The starting design is a 93-residue minibinder that lays two helices against a GAF domain-containing protein from Hyphomicrobiales. Every structure and outcome described here is a computational prediction, not a measurement.

Target sequence: MNVHNHPEPVPPASQMAVLPFLSAIEGLLSADPVDRLRLTIHRIMNREGQEFLQQVCPYLPLTDASKATGGRTFPVNEGIMGAAYESQKIYRTGYHVSDDALQQALEGQQTKAKSWLAMPFLGPDDQVVLILFAECNTLNYFADDDRIGQIVAMAKGFCRLHDYLQDSPFANLRNFPLHKGKPNRDGGGAFGVQEPIDRELPKFNSLTSFNYEAAAA

Starting binder: MKEEKLLMLLGLKYIKAFAGFLDDDQFIRFLKNHKKVMKFKMGEYFDEEIEELYEKLIKIAKKSKKNSESEEKKLKKVFKVLKKFKKKYLKSN

Modelled complex:
Amino acid sequence: MNVHNHPEPVPPASQMAVLPFLSAIEGLLSADPVDRLRLTIHRIMNREGQEFLQQVCPYLPLTDASKATGGRTFPVNEGIMGAAYESQKIYRTGYHVSDDALQQALEGQQTKAKSWLAMPFLGPDDQVVLILFAECNTLNYFADDDRIGQIVAMAKGFCRLHDYLQDSPFANLRNFPLHKGKPNRDGGGAFGVQEPIDRELPKFNSLTSFNYEAAAA
Amino acid sequence: MKEEKLLMLLGLKYIKAFAGFLDDDQFIRFLKNHKKVMKFKMGEYFDEEIEELYEKLIKIAKKSKKNSESEEKKLKKVFKVLKKFKKKYLKSN
């Protein structure tokens, strides 16, 4: 976590590509009552044969504190995002009848959050390339399948728009680096309250490797 | 092409796409959120004309909600504003 999780530079093209999408997800979600929603997206990166997740953007909603969170790295096999990565499935907090039922199921975990979502995006070779992460303090927020469906629909639209832009002057700005390597298996899994669901994932069909230094223009 | 210019042009494409996907409340919130993010990333290149763009779009969506306007009427107004801004922006940048 510590040394390998120090913030590292994020390709500007990656941030430019995802920030409008994350802003739209925030708009979609915050139109309904929700307590302390936080969301961001992570890309897969590789260093010395190990894969890591890198937070591409600050947490949204954007605050002075959240501005510093962009670029942080995490083990690829840790928590709900690790579960989504390994399984290639959307993970979300399932339904609980009450706050007490959720707290019992959390078994002493120290968290104010009550709902989590991790949604992987596939690249052309059916490898995970991005993971959308969201959490909030509202019970059963991501247990709502219609809400998940809306997020998936928007994510698929984002992938299609990105694929379309590959044939334009913006191509160098839309590339996400595809990384290969062996997963780090040492992290923890998802909490027991976080469950996989079967749903077609958003997928990029035209996502090419990206030389970080060459694309800075 | 400068990074800030590309960020703005790409932003316009996403605003256009999400105007058709989001309802009026969601779109207003998206615009406010996206404005904050664009201000953060563009810094000094986020000027008064860009500020005015967001104000115009938010007004269109608020008026559409208040008057229960059709989606088609709202989108026509949004697309006109985006097209006009893009032309002016490209001349200046």
């Amino acid at each position: 976590m510590n040394v390998h999780n120090h913030p590292e530079p994020v390709p500007p093209a990656s941030q430019m590509a995802v920030l409008p999408f994350l802003s739209a997800i925030e708009g979609l979600l915050s139109a309904d009552p929700v307590d302390r929603l936080r969301l961001t997206i992570h890309r897969i990166m590789n260093r010395e044969g190990q894969e890591f997740l890198q937070q591409v953007c600050p947490y949204l909603p954007l605050t002075d504190a959240s501005k510093a969170t962009g670029g942080r790295t995490f083990p690829v096999n840790e928590g709900i995002m690790g579960a989504a990565y390994e399984s290639q499935k959307i993970y979300r907090t399932g339904y609980h009848v009450s706050d007490d039922a959720l707290q019992q199921a959390l078994e002493g975990q120290q968290t104010k959050a009550k709902s989590w979502l991790a949604m992987p995006f596939l690249g052309p070779d059916d490898q995970v390339v991005l993971i959308l992460f969201a959490e909030c303090n509202t019970l059963n927020y991501f247990a709502d399948d219609d809400r998940i469906g809306q997020i998936v629909a928007m994510a698929k639209g984002f992938c299609r728009l990105h694929d379309y832009l590959q044939d334009s002057p913006f191509a160098n700005l839309r590339n996400f680096p595809l990384h290969k390597g062996k997963p780090n298996r040492d992290g923890g899994g998802a909490f027991g309250v976080q469950e996989p669901i079967d749903r077609e994932l958003p997928k990029f069909n035209s996502l090419t490797s990206f030389n970080y230094e060459a694309a800075a223009a | 092409m400068k990074e800030e210019k590309l960020l703005m042009l790409l932003g316009l494409k996403y605003i256009k796409a999400f105007a058709g996907f989001l309802d009026d409340d969601q779109f207003i919130r998206f615009l406010k959120n996206h404005k904050k993010v664009m201000k953060f990333k563009m810094g000094e290149y986020f000027d008064e004309e860009i500020e005015e763009l967001y104000e115009k779009l938010i007004k269109i969506a608020k008026k559409s909600k208040k008057n229960s306007e059709s989606e088609e009427k709202k989108l026509k107004k949004v697309f006109k504003v985006l097209k006009k801004f893009k032309k002016k922006y490209l001349k200046s940048n």

The binder's first helix covers a largely hydrophobic surface that includes target Met16, Pro20, Phe21, Met154, Phe158 and Phe170. Its second helix runs past target Ser23, Ala24 and Glu26 toward Leu60 and Leu62 in a loop. Each mutant alters the binder and is compared with the baseline, the best design so far.

Binder Glu3, early in the first helix, touches target Pro12 and Met16. What does Glu3→Ile do?

Result: The mutation is predicted to be harmful. Ile3 keeps Met16 but loses Pro12, perhaps because the shorter, branched side chain cannot reach both.

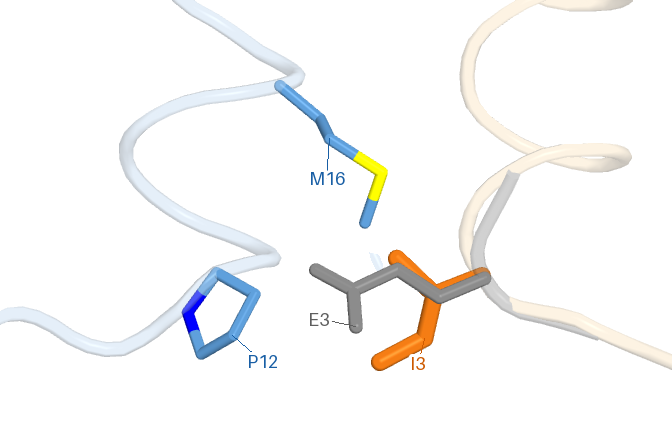
Glu3→Ile beside target Pro12 and Met16, with the old side chain gray, the new one orange and target residues blue. Throughout, dashed lines are the polar contacts of just the one model drawn; a bond that most other predictions lack is treated as absent in the text.

Binder Leu6, one turn along, rests against target Phe170 and Leu173. How does Leu6→Phe fare?

Result: This too is predicted to be harmful. Phe6 meets target Pro169 in place of both former partners, suggesting that the ring does not fit where leucine sits.

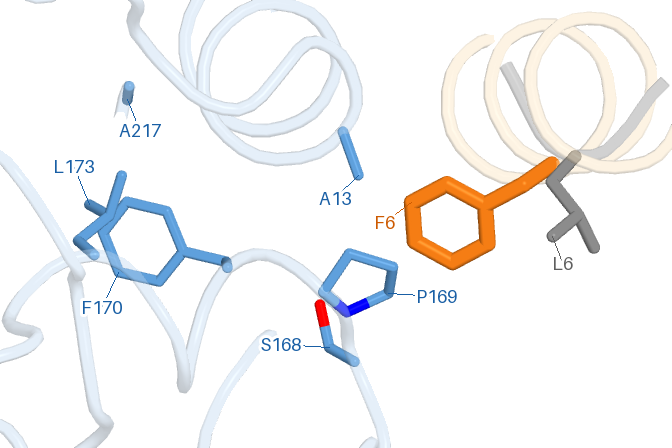
Leu6→Phe with target Pro169, Phe170 and Leu173.

In the binder's second helix, Phe30 touches target Ser23 and Ala24, His34 touches Pro20 and Ser23, and Lys41 contacts Leu19 and hydrogen-bonds to Gln15. What follows from combining Phe30→Met, His34→Gln and Lys41→Phe?

Result: The combination is predicted to be helpful and becomes the baseline. Met30 keeps target Ala24 and Gln34 keeps Ser23, while Phe41 gives up the hydrogen bond and lies against Leu19 and Pro58. Contacts along the first helix also shift. A ring plausibly suits those nonpolar neighbors, but no single mutation can be credited.

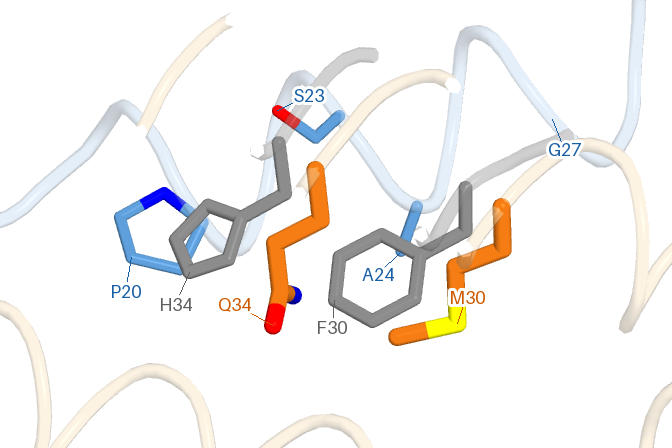
Phe30→Met and His34→Gln with target Pro20, Ser23, Ala24 and Gly27.

Binder Leu22, in the loop between the helices, contacts target Leu28 and Met154. What happens with Leu22→Tyr?

Result: It is predicted to be very harmful. Tyr22 keeps Leu28 and hydrogen-bonds to the backbone of target Ala24, but loses Met154. Binder residues 26, 29 and 30 each lose a contact, so the larger ring probably crowds the start of the second helix.

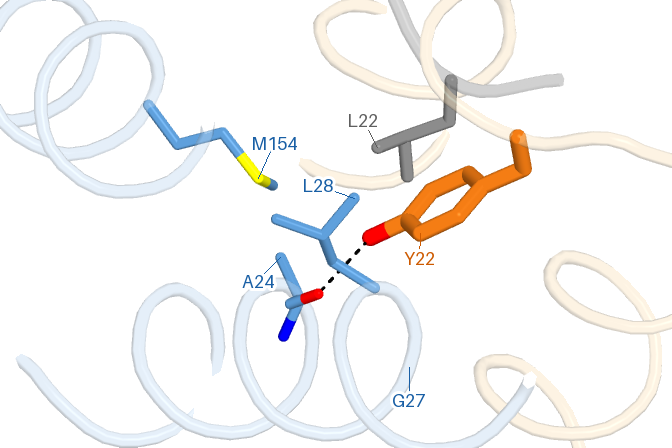
Leu22→Tyr with target Ala24, Gly27, Leu28 and Met154.

Binder Phe18, in the first helix, lies against target Ala24 and Met154. What is the effect of Phe18→Leu?

Result: The mutant has no reliably predicted placement on the target, and the change is expected to be very harmful. Leucine preserves hydrophobicity, so the ring's shape may be what matters.

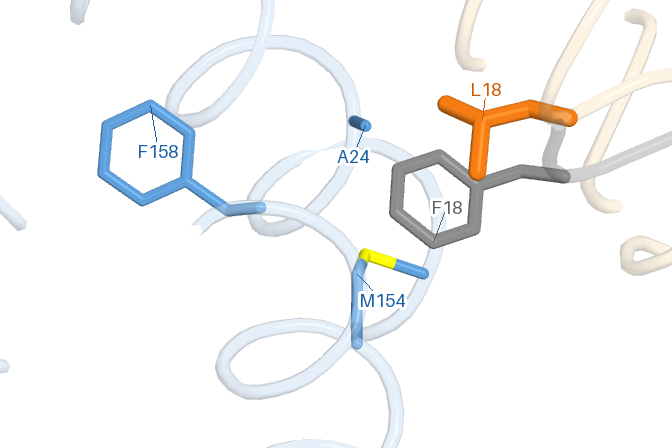
Phe18→Leu with target Ala24, Met154 and Phe158.

Binder Asn33, midway along the second helix, touches target Glu26. How does Asn33→Leu compare?

Result: This mutation is also predicted to be very harmful, leaving the binder's position uncertain. Leucine cannot form hydrogen bonds with its side chain, which likely makes it a poor neighbor for the glutamate's charge.

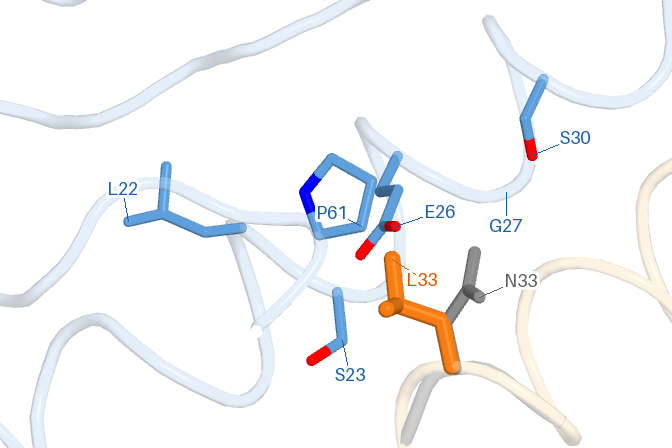
Asn33→Leu overlaid on the earlier design's pose, with target Ser23, Glu26, Gly27 and Ser30.

Binder Phe40, late in the second helix, contacts target Leu62 and Lys67. What comes of Phe40→Trp?

Result: Tryptophan is predicted to be helpful and joins the baseline. It keeps both partners and adds target Pro58, which binder Phe41 leaves while gaining Met16. Binder Lys36 also reaches target Leu62. The broader ring seems to cover this loop more fully.

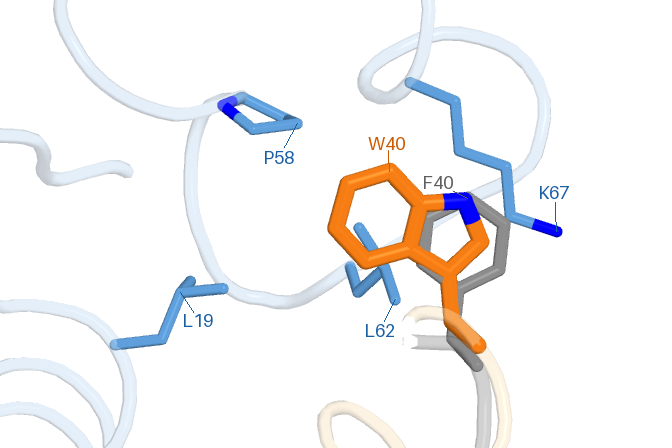
Phe40→Trp with target Leu19, Pro58, Leu62 and Lys67.

Binder Met30 sits against target Ala24. What does Met30→Ile do?

Result: The prediction is that it is very harmful, and no dependable binding arrangement emerges. Unlike methionine and the original phenylalanine, isoleucine branches right beside the backbone, where it may crowd closely approaching helices.

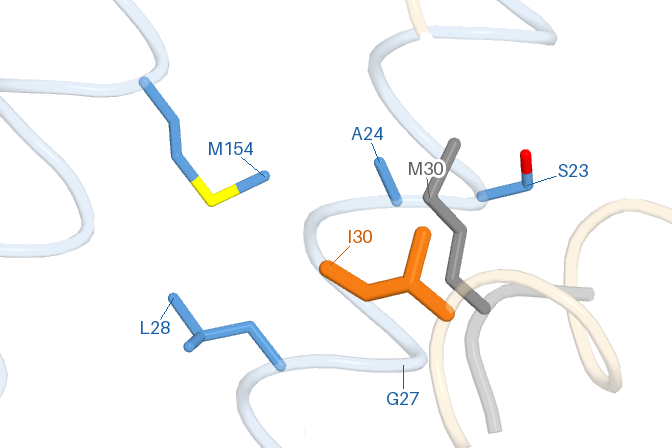
Met30→Ile with target Ser23, Ala24, Gly27 and Leu28.

In the current baseline, binder Asn33 touches target Ser23 and Glu26 and hydrogen-bonds to the latter. What happens with Asn33→Ser?

Result: Serine is predicted to be helpful and is carried forward. It hydrogen-bonds to both target residues, and binder Gln26 gains contact with target Gly27. Together with the leucine mutant, this suggests a site suited to a small polar group.

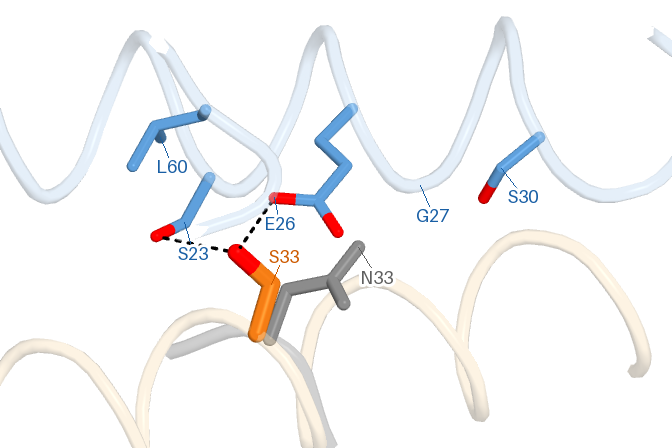
Asn33→Ser with target Ser23, Glu26 and Gly27.

Along the binder's first helix, Leu9 touches target Phe170; Tyr14 touches Pro20, Phe21, Phe158 and Leu161; and Phe21 touches Gln150, Ala153 and Met154. How do Leu9→Asn, Tyr14→Leu and Phe21→Tyr fare together?

Result: The trio is predicted to be harmless but offers no gain, so the baseline stays. Asn9 makes no lasting target contact, while Leu14 and Tyr21 keep their predecessors' partners. These positions appear tolerant, although opposing effects could cancel.

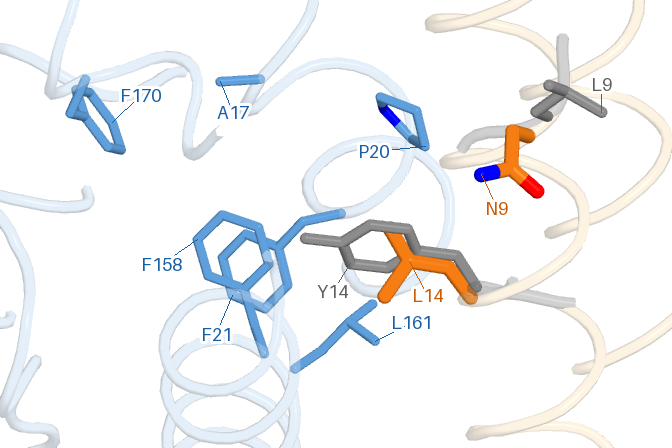
Tyr14→Leu and Leu9→Asn with target Pro20, Phe21, Phe158, Leu161 and Phe170.

Binder Gln26, near the start of the second helix, contacts target Gly27, Leu28 and Ala31. What is the effect of Gln26→Trp?

Result: It is predicted to be very harmful. Trp26 leaves Ala31, reaches target Met154 and hydrogen-bonds to the backbone of Ala24. Binder Phe18, Phe21 and Leu22 each lose a partner, suggesting that the bulky ring displaces its neighbors.

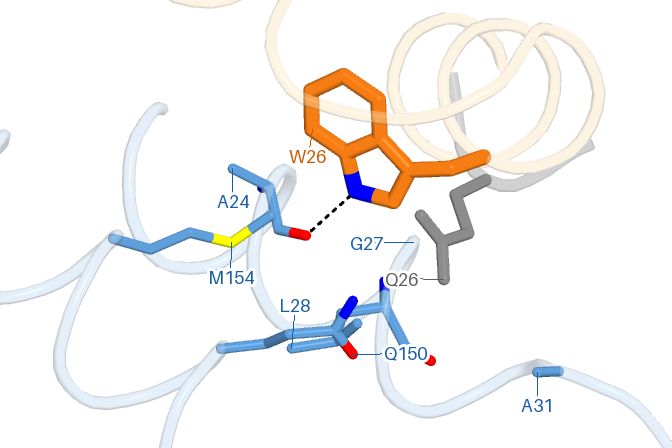
Gln26→Trp with target Ala24, Gly27, Leu28, Ala31 and Met154.

With binder Gln26 still against those same target residues, what does Gln26→Lys do?

Result: Lysine is predicted to be harmless, and the baseline is unchanged. It keeps target Gly27, Leu28 and Ala31, though binder Phe18 loses target Phe21. A slender, flexible side chain apparently fits here, charged or not.

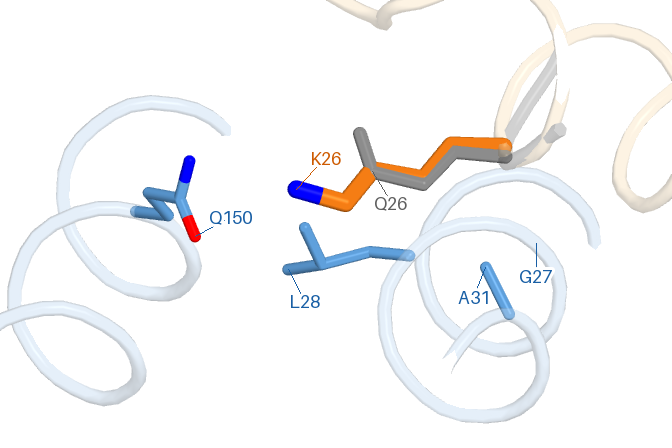
Gln26→Lys with target Gly27, Leu28 and Ala31.

Binder Met30 still touches target Ala24. What follows from Met30→Phe, a return to the starting residue?

Result: The reversal is predicted to be harmless, with no advantage, so methionine stays. Phe30 touches target Ser23 as well as Ala24. This supports branching, more than bulk, as isoleucine's problem, and hints that the earlier triple mutant owed its gain to position 34 or 41.

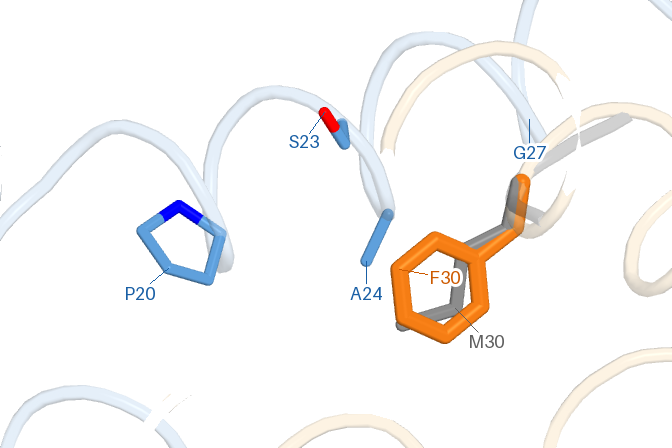
Met30→Phe with target Pro20, Ser23, Ala24 and Gly27.

Binder Leu10 touches target Pro20; binder Phe18 touches Phe21, Ala24 and Met154; and binder Phe41 touches Pro12, Met16 and Leu19. What comes of combining Leu10→Val, Phe18→Val and Phe41→Thr?

Result: Together they are predicted to be harmful. Val10 keeps target Pro20, but Val18 only grazes Ala24 and Met154, and Thr41 only brushes Met16 and Leu19. Losing the two rings probably leaves gaps, though the effects cannot be separated. The contacts do not explain why this mutant suffers less than Phe18→Leu did on an earlier baseline.

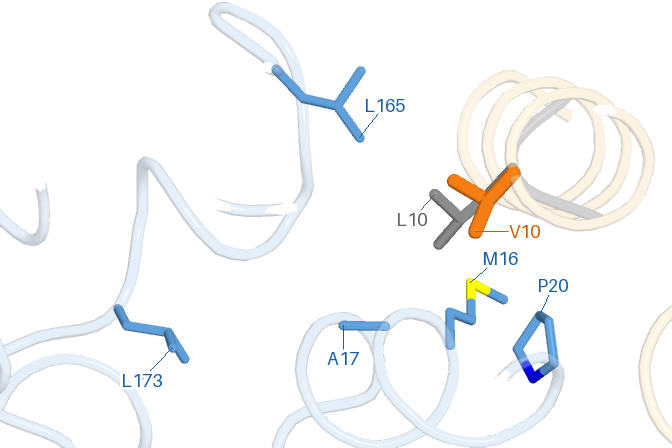
Leu10→Val with target Met16, Pro20, Leu165 and Leu173.

Binder Gln34 touches target Ser23, with a hydrogen bond involving the backbone. How does Gln34→Met compare?

Result: The swap is predicted to be harmless and is not adopted. Met34 loses the hydrogen bond but touches target Pro20 as well as Ser23, possibly an even trade.

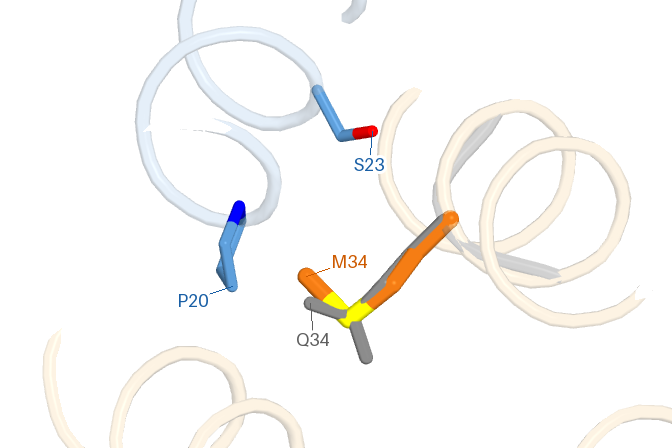
Gln34→Met with target Pro20 and Ser23.

The best design carries Phe30→Met, Asn33→Ser, His34→Gln, Phe40→Trp and Lys41→Phe, all in the second helix. It is predicted to be far better than the start, with a confidently modelled interface.

Final binder: MKEEKLLMLLGLKYIKAFAGFLDDDQFIRMLKSQKKVMKWFMGEYFDEEIEELYEKLIKIAKKSKKNSESEEKKLKKVFKVLKKFKKKYLKSN

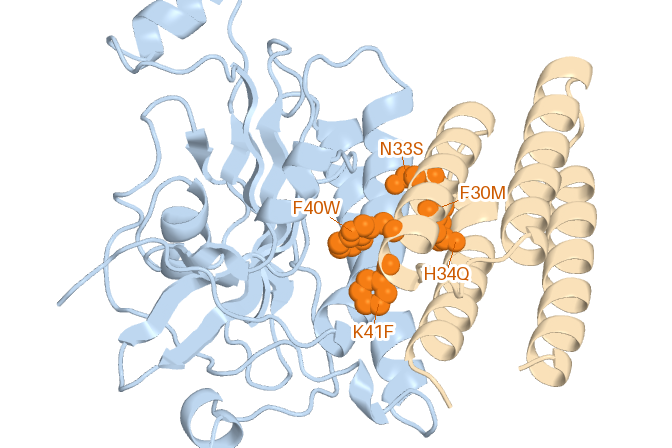
The final complex, with the target pale blue, the binder pale orange and side chains that differ from the start as orange spheres.

Against this target, the predictions favor hydrophobic contacts at both ends of the binder's second helix with a polar site between them. At one end, binder Phe18 and Leu22 cover target Phe21, Ala24, Leu28 and Met154. At the other, Trp40 spans target Pro58, Leu62 and Lys67, while Phe41, never tested alone, covers Pro12, Met16 and Leu19. Between them, position 33 favors a small hydrogen-bonding residue facing target Ser23 and Glu26.

Elsewhere on the binder, the predictions favor keeping Glu3 and Leu6, a flexible glutamine or lysine at 26, and methionine or phenylalanine at 30. Position 34 accepts glutamine or methionine, and 9, 14 and 21 tolerate the one combination tried. They argue against shrinking the ring at 18, branching next to the backbone at 30, placing leucine at 33, and introducing rings at 6, 22 or 26. Near target Ala24, a new hydrogen bond does not appear to make up for displacing neighboring side chains.